Scientist: The target is a Streptomyces TraR/DksA family transcriptional regulator, or possibly one domain of it: MALNTARVGSPEERTGVHQARRRLELEREVRLAQLDALNEAEPTADGVLVSQKNTVRRALIGIDKALARLNDGVYGTCRNCAQPFHAAQLEVRPLTRYCVTCQQRTG

The starting binder is a nanobody, numbered sequentially along its chain: QVQLQESGGGLVQAGGSLRLSCVASGRTSGITLRVWFRQAPGKERKFVAAIGKYRTRYAESVKGRFTISRDNAKNTVHLQMNSLKPEDTAVYYCHSEDVITGDEYWGKGTQVTVSS

Predicted starting complex, target first:
């Protein structure tokens, strides 16, 4: 029947945004702890720890960008056309940036 | 394999204290215990505290009441919880990663119940 009157998106969209924020915050704390452990580990001659540090730093940058979009109220929308994603899609891929149509235009 | 085992949970009255411990066993090379999380019934797991060489971090809700510490020689991390409140009721988990492989490990958790 008529969906209730919330001035925000559907219940599915609100649920997805809340779950995505909590998931991103958890991941951020895990990656910060991982980076601390890597900074404390003894260097190796093969540079494996340097490569892993860079991977963790890139992940933290992506997490911080997604959290910034949450704070700006644009999380869960295509970065090109602003079309909202379905909540289930955000549960599976919380860092989704582009809808299918806009992704096909990439180059 | 690495197993993480938490201990020290239990039932305590509001205002009381508990000390949690987590020990890693098995192939612990590259493992450093440094983080506590908790999960209240029906809620998502949340950060509690983390300890590193250069800084210690706490969730705002526990600052001033909880203290994290670690003993790297014993592969152990502790959480001293003072001035406990009913909202601290949760299962508490320690977490670690192997710095070489990136494999993640979680303990089975220890229940903390704070009665009013």
């Amino acid at each position: 029947m008529a969906l209730n009157t919330a001035r925000v998106g559907s219940p599915e969209e609100r649920t997805g945004v809340h779950q995505a924020r909590r998931r991103l915050e958890l991941e951020r704390e895990v990656r910060l702890a991982q980076l601390d452990a890597l900074n404390e580990a003894e260097p190796t001659a093969d540079g494996v720890l340097v490569s892993q540090k860079n991977t963790v730093r890139r992940a933290l940058i992506g997490i911080d960008k997604a959290l910034a979009r949450l704070n700006d109220g644009v999380y869960g929308t295509c970065r090109n056309c602003a079309q909202p994603f379905h909540a289930a899609q955000l549960e599976v891929r919380p860092l989704t940036r582009y809808c299918v149509t806009c992704q096909q235009r990439t180059g | 394999q690495v197993q993480l085992q938490e201990s020290g949970g239990g039932l305590v009255q509001a205002g009381g204290s508990l000390r949690l411990s987590c020990v890693a066993s098995g192939r612990t090379s590259g493992i450093t215990l440094r983080v506590w999380f908790r999960q209240a019934p029906g809620k998502e797991r949340k950060f509690v505290a983390a300890i590193g060489k250069y800084r210690t971090r706490y969730a705002e809700s526990v600052k001033g009441r909880f203290t994290i510490s670690r003993d790297n020689a014993k592969n152990t991390v502790h959480l001293q919880m003072n001035s406990l409140k009913p909202e601290d009721t949760a299962v508490y988990y320690c977490h670690s990663e192997d710095v070489i492989t990136g494999d993640e490990y979680w303990g089975k958790g220890t229940q903390v119940t704070v009665s009013s």

Where does it sit?

Colleague: Mostly on helical surface. Framework F37 and F47 cover target L26, E29 and V30. CDR1's R34 lies against target A33 and A37 and pairs with E40, which CDR2 also contacts. CDR3 runs from target V30 to L49 and Q52. All structures and binding outcomes here are predictions, with no affinity measurements behind them. Each trial is compared with the parent, the best design so far.

Scientist: The first trial combines G52N in CDR2 with V99I in CDR3. G52 grazes target D36 and E40, while V99 rests on A37, L38 and L49.

Colleague: That is a predicted loss, with no reliable binding pose. Both substitutions add bulk, but neither can be singled out.

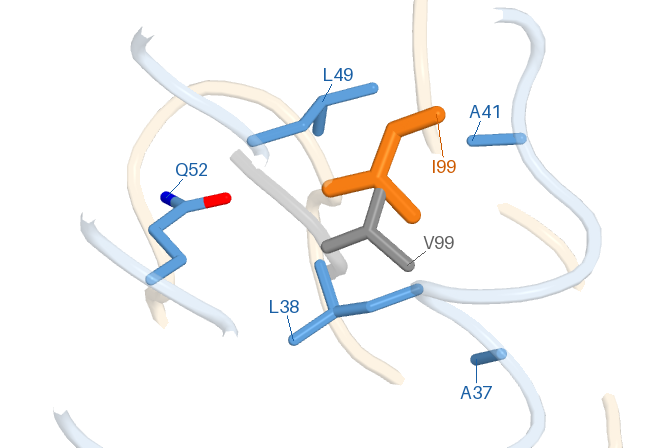
V99I beside target A37, L38 and L49, with the old side chain gray, the new one orange and target residues blue. Dashes in these pictures mark polar contacts in a single prediction; a bond that most other predictions lack is treated as absent in the text.

Scientist: What about R34G, R55P and E97D? R34 has its contacts with target A33, A37 and E40, and CDR2's R55 brushes D36. E97, in CDR3, pairs with target R31 and hydrogen-bonds to Q34.

Colleague: This is expected to be a weaker binder, and its placement is uncertain. Glycine removes a salt bridge partner, aspartate has less reach, and proline constrains the backbone; any could matter.

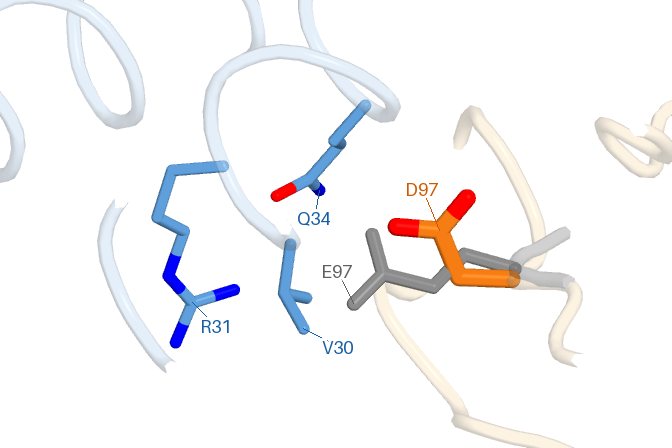
E97D laid onto the parent's pose, near target V30, R31 and Q34.

Scientist: Suppose V99I, over target A37, L38 and L49, comes with E104I, at a CDR3 glutamate skimming V30 and R31.

Colleague: The pair is predicted to impair binding. No dependable pose emerges, so contacts cannot explain why.

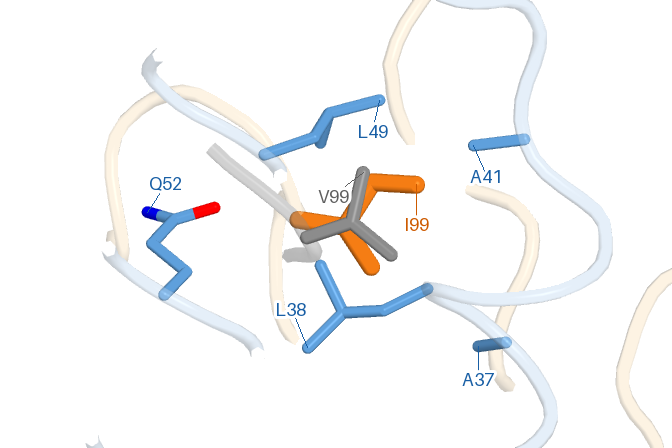
V99I near target A37, L38 and L49.

Scientist: Next are E97W and I100V. E97 engages target R31 and Q34; I100 leans on L49 and makes a backbone hydrogen bond to Q52.

Colleague: A large predicted gain makes this the new parent. W97 lies across target V30, A33 and Q34, while V100 keeps the Q52 bond but leaves L49. Burying a broad ring may be worth more than the exposed salt bridge, though the substitutions are not separated.

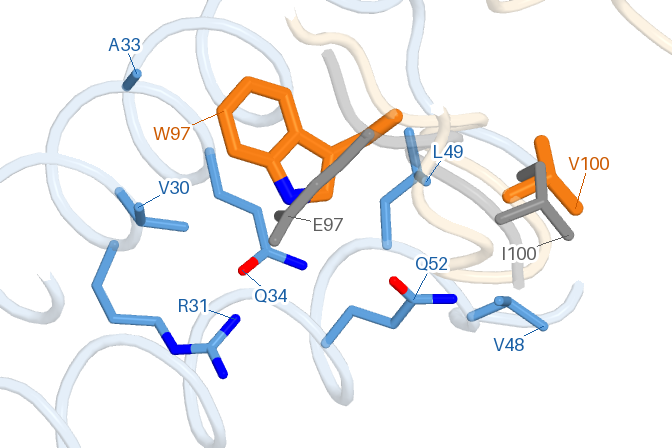
E97W and I100V with target V30, R31, A33, Q34, L49 and Q52.

Scientist: And V35S with R55G? V35 in CDR1 just reaches target A33, and R55 now forms a salt bridge with D36.

Colleague: Binding is predicted to weaken, and the pose shifts. S35 has no lasting contact, and G55 bonds to target E40 through its backbone. Binder L33 gains target A33, Q34 and A37 as binder R34 loses its partners. Giving up salt bridges to this acidic patch may be the cost.

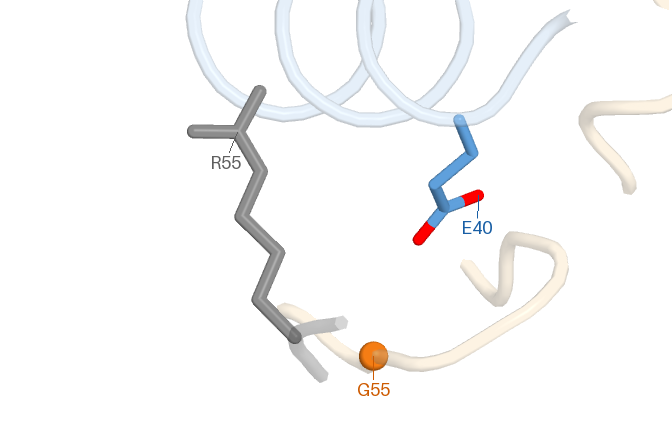
R55G near target E40, with the old binder laid onto the new pose.

Scientist: Take G52S, H95G and V100I. G52 lies at the edge of target E40, H95 in CDR3 grazes V30, and V100 bonds to Q52.

Colleague: Together they are predicted to improve binding, and all are carried forward. S52 sits against target A37 and hydrogen-bonds to E40, I100 regains L49, and G95 makes no stable contact. Binder L33 takes up target A33 and Q34, and Y54 adds a backbone bond to E40, while binder R34 disengages. Serine plausibly helps by offering the carboxylate a hydroxyl in little space.

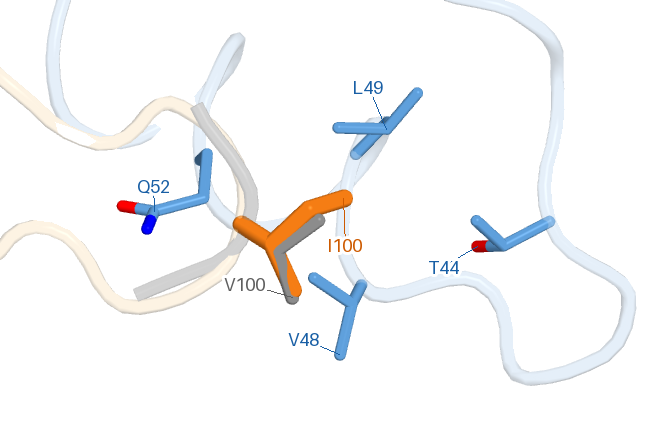
V100I beside target V48, L49 and Q52.

Scientist: How do R57V and I100H fare? R57 in CDR2 lies along target L32 and A33 and pairs with D36; I100 holds L49 and Q52.

Colleague: The predicted loss is large. The binder shifts, V57 meets target E29, and H100 only skims its surroundings. Binder T32 gains target A37 and E40, but F37 and F47 lose their contacts. Removing both a charge pair and a hydrophobic anchor probably unsettles the pose.

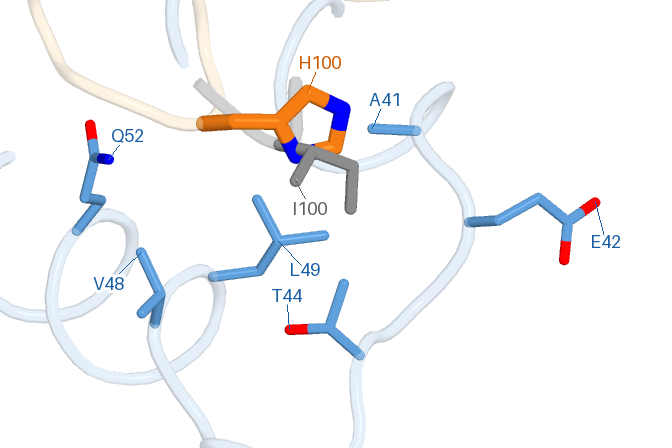
I100H near target A41, E42, V48, L49 and Q52.

Scientist: Consider L33S, R57Y and V99I. Binder L33 covers target A33 and Q34, R57 pairs with D36, and V99 touches L38, L49 and Q52.

Colleague: Expect a much weaker binder, with no trustworthy pose. Serine offers less nonpolar surface and tyrosine has no positive charge, so either could contribute.

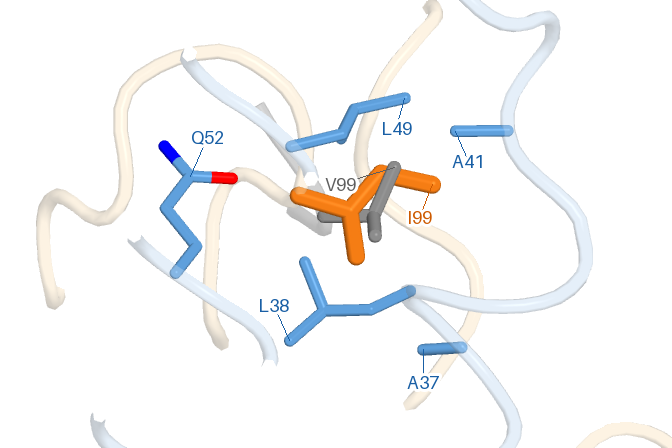
V99I with target L38, L49 and Q52.

Scientist: What if V99I is paired with Y54W? V99 has those same partners, and CDR2's Y54 rests on target E40 and bonds to it through the backbone.

Colleague: Predicted binding is essentially unchanged, and the parent stays. W54 keeps both interactions. I99 adds target A37, but neighboring I100 loses L49, which may offset it. Isoleucine can apparently fit at 99, at least in this setting.

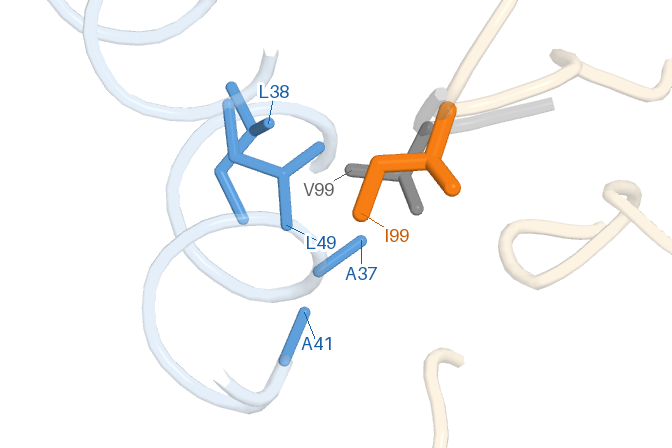
V99I against target A37, L38 and L49.

Scientist: Now T32L, S52Y and E104H. Binder T32 brushes target A37, S52 contacts A37 and E40, and E104 grazes Q34.

Colleague: They are predicted to impair binding severely, leaving no credible pose. Tyrosine may be too big where serine sits close to the helix, but the other substitutions cloud that inference.

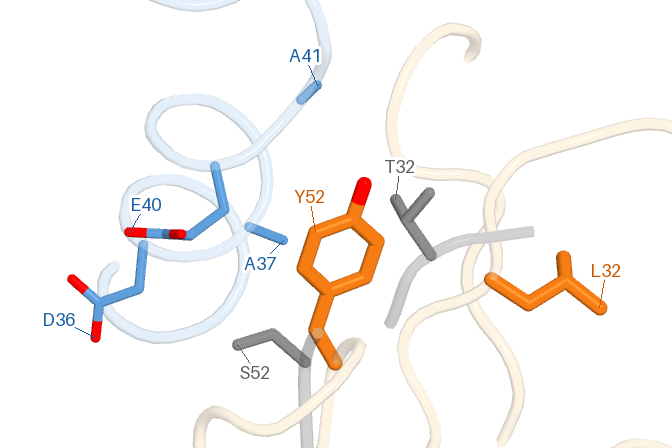
S52Y and T32L near target D36, A37, E40 and A41.

Scientist: Then there are L33N, S52K and W97L. Binder L33 lies on target A33 and Q34, S52 bonds to E40, and W97 now covers Q34 and L38.

Colleague: This is a large predicted loss, and the binder cannot be placed reliably. Lysine might suit the nearby acids in charge yet be too long, while the other substitutions reduce nonpolar surface.

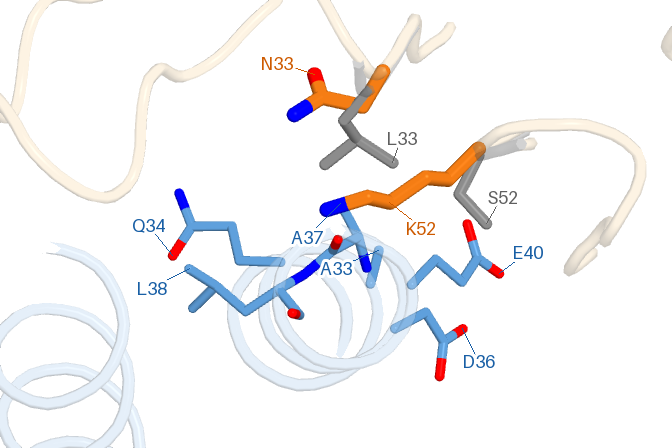
S52K and L33N laid onto the parent's pose, near target A33, Q34, A37 and E40.

Scientist: What of K53H and W97K? K53 in CDR2 lies against target E40 and bonds to it through the backbone; W97 spans Q34 and L38.

Colleague: The variant is expected to be a weaker binder. H53 keeps only the backbone bond, and K97 reaches target Q34 but not L38. A thin, charged chain is probably a poor substitute for the ring.

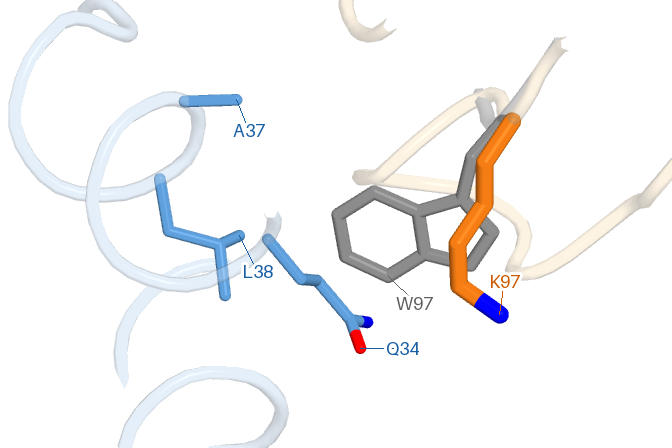
W97K beside target Q34, A37 and L38.

Scientist: Another trial has S52G, K53R and W97E. S52 and K53 both bond to target E40, and W97 covers Q34 and L38.

Colleague: Predicted binding falls. R53 preserves the lysine's contacts, but G52 loses the hydrogen bond, and E97 bonds to target Q34 without covering L38. Binder K46 and F47 take over target L26 from F37. The loss is consistent with the hydroxyl or the ring mattering, or both.

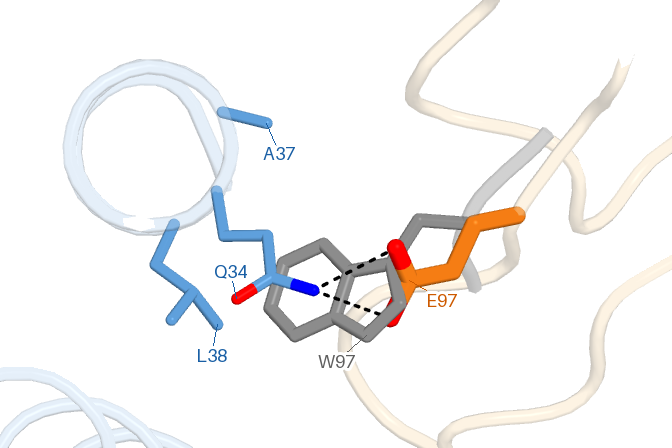
W97E beside target Q34, A37 and L38.

Scientist: How about Y54H with R57Y? Y54 contacts target E40, while R57 lies over L32 and A33 and pairs with D36.

Colleague: That gives a steep predicted loss. H54 retains the E40 contacts, and Y57 rests on target L32, A33 and D36, but the salt bridge is gone, and a new bond from S52 to D36 does not rescue it. Every trial replacing R57 fares much worse, suggesting its charge matters, although it never changes alone.

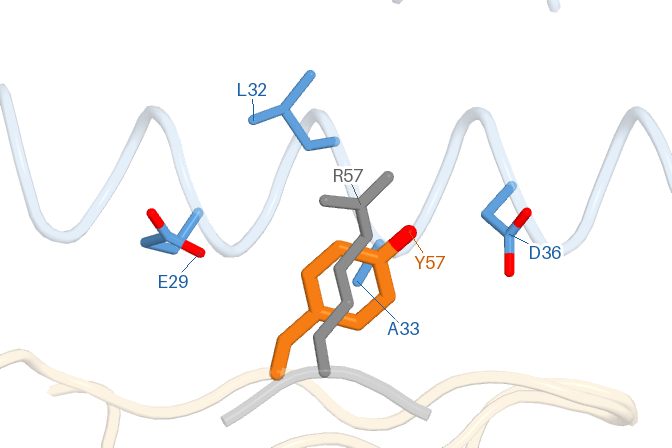
R57Y with target E29, L32, A33 and D36.

Scientist: What happens with I31S in CDR1 and D103N in CDR3? Neither old residue touches the target consistently.

Colleague: The result is expected to be a stronger binder and becomes the parent. S31 just reaches target A41, and N103 stays clear. Binder L33 adds target A37, and K46 and F47 replace F37 on L26. The substituted residues' contacts do not explain the gain; the effect may be indirect.

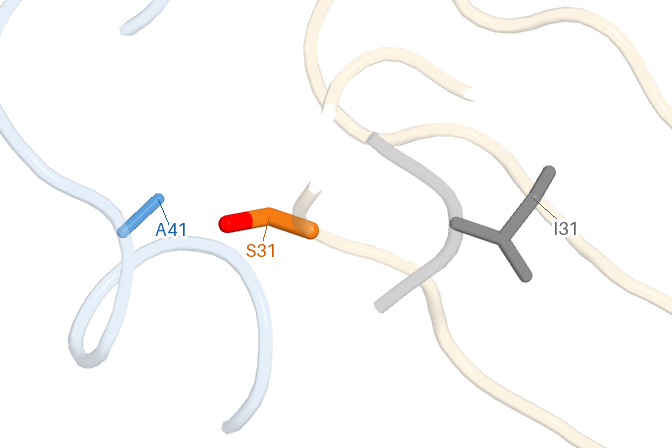
I31S near target A41, with the old binder laid onto the new pose.

Scientist: Take S52F, Y54F and T101N. S52 and Y54 both bond to target E40, and T101 in CDR3 skims Q52.

Colleague: A large loss is predicted. F52 presses on target A37, E40 and A41 without a hydrogen bond, F54 loses contact, and N101 still skims Q52. The framework contacts rearrange too. The bulky ring at 52 may push CDR2 out of its bonding position.

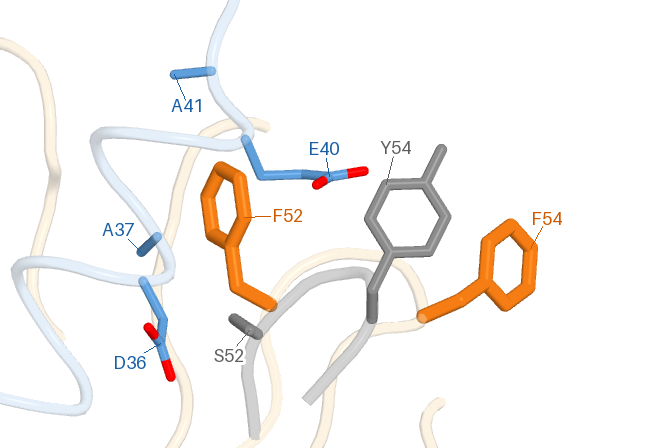
S52F and Y54F near target D36, A37, E40 and A41.

Scientist: And S31Y, S52A and I100D? Binder S31 grazes target A41, S52 contacts A37 and E40, and I100 sits on V48 and L49 while bonding to Q52.

Colleague: These are predicted to impair binding. Y31 gains target A37, E40 and A41, including a hydrogen bond to E40. However, A52 touches D36 and A37 without serine's bond, and D100 hardly engages. Putting a carboxylate beside a hydrophobic patch probably costs more than the tyrosine adds.

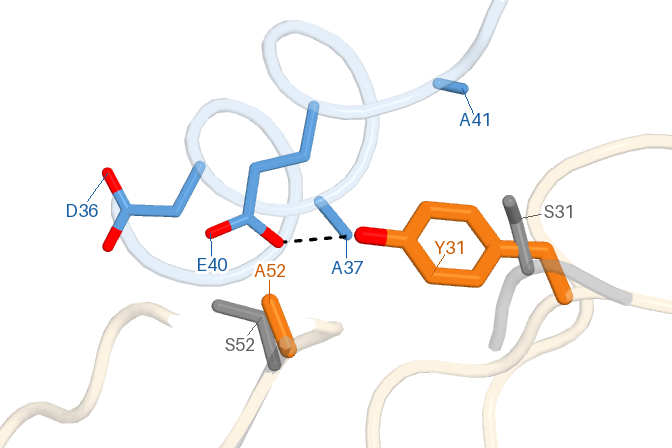
S52A and S31Y with target D36, A37, E40 and A41.

Scientist: What about L33F and G102N? Binder L33 covers target A33, Q34 and A37, and G102 in CDR3 brushes Q52.

Colleague: That is a predicted loss. F33 keeps the leucine's partners and N102 grazes target Q34, but W97 loses Q34 and the framework sheds contacts with L26 and V30. The added bulk may displace neighboring residues.

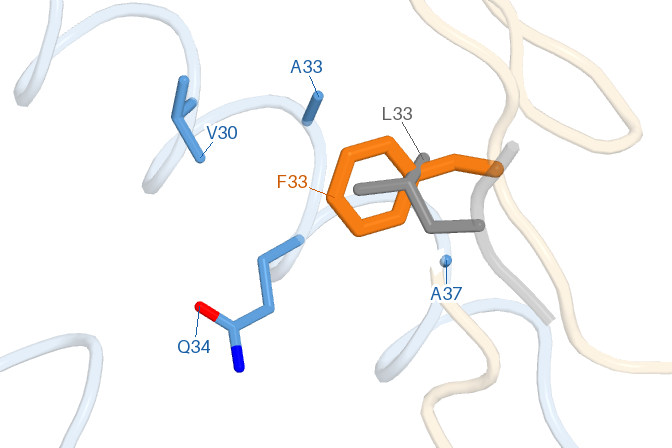
L33F against target V30, A33, Q34 and A37.

Scientist: Which design comes out best overall?

Colleague: The one carrying I31S, G52S, H95G, E97W and D103N. It is expected to be a much stronger binder than the start, with moderate confidence in its interface: QVQLQESGGGLVQAGGSLRLSCVASGRTSGSTLRVWFRQAPGKERKFVAAISKYRTRYAESVKGRFTISRDNAKNTVHLQMNSLKPEDTAVYYCGSWDVITGNEYWGKGTQVTVSS

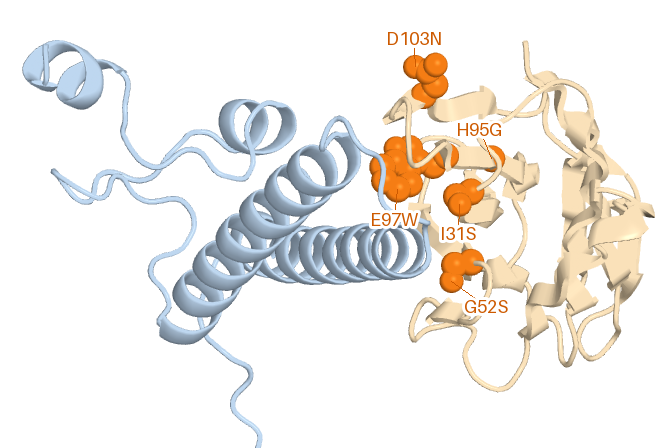
The final complex, with the target pale blue, the binder pale orange and side chains that differ from the start as orange spheres.

Scientist: So what does this target want?

Colleague: The predictions favor hydrophobic cover along its helices: binder L33 on target A33, Q34 and A37, tryptophan at 97 on Q34 and L38, and branched aliphatic residues at 99 and 100 around L38, V48 and L49, with backbone bonds to Q52. Framework F37, K46 and F47 cover the region around target L26 and V30, and binder E44 pairs with target R23.

The target's acidic patch favors polar partners: arginine at 57 for D36, and a small serine at 52 plus the backbone of 53 and 54 for E40. The predictions argue against bulk at 52, losing R57, replacing the ring at 97, and polar residues at 33 or 100. Since substitutions always come in groups, each of these preferences remains an inference.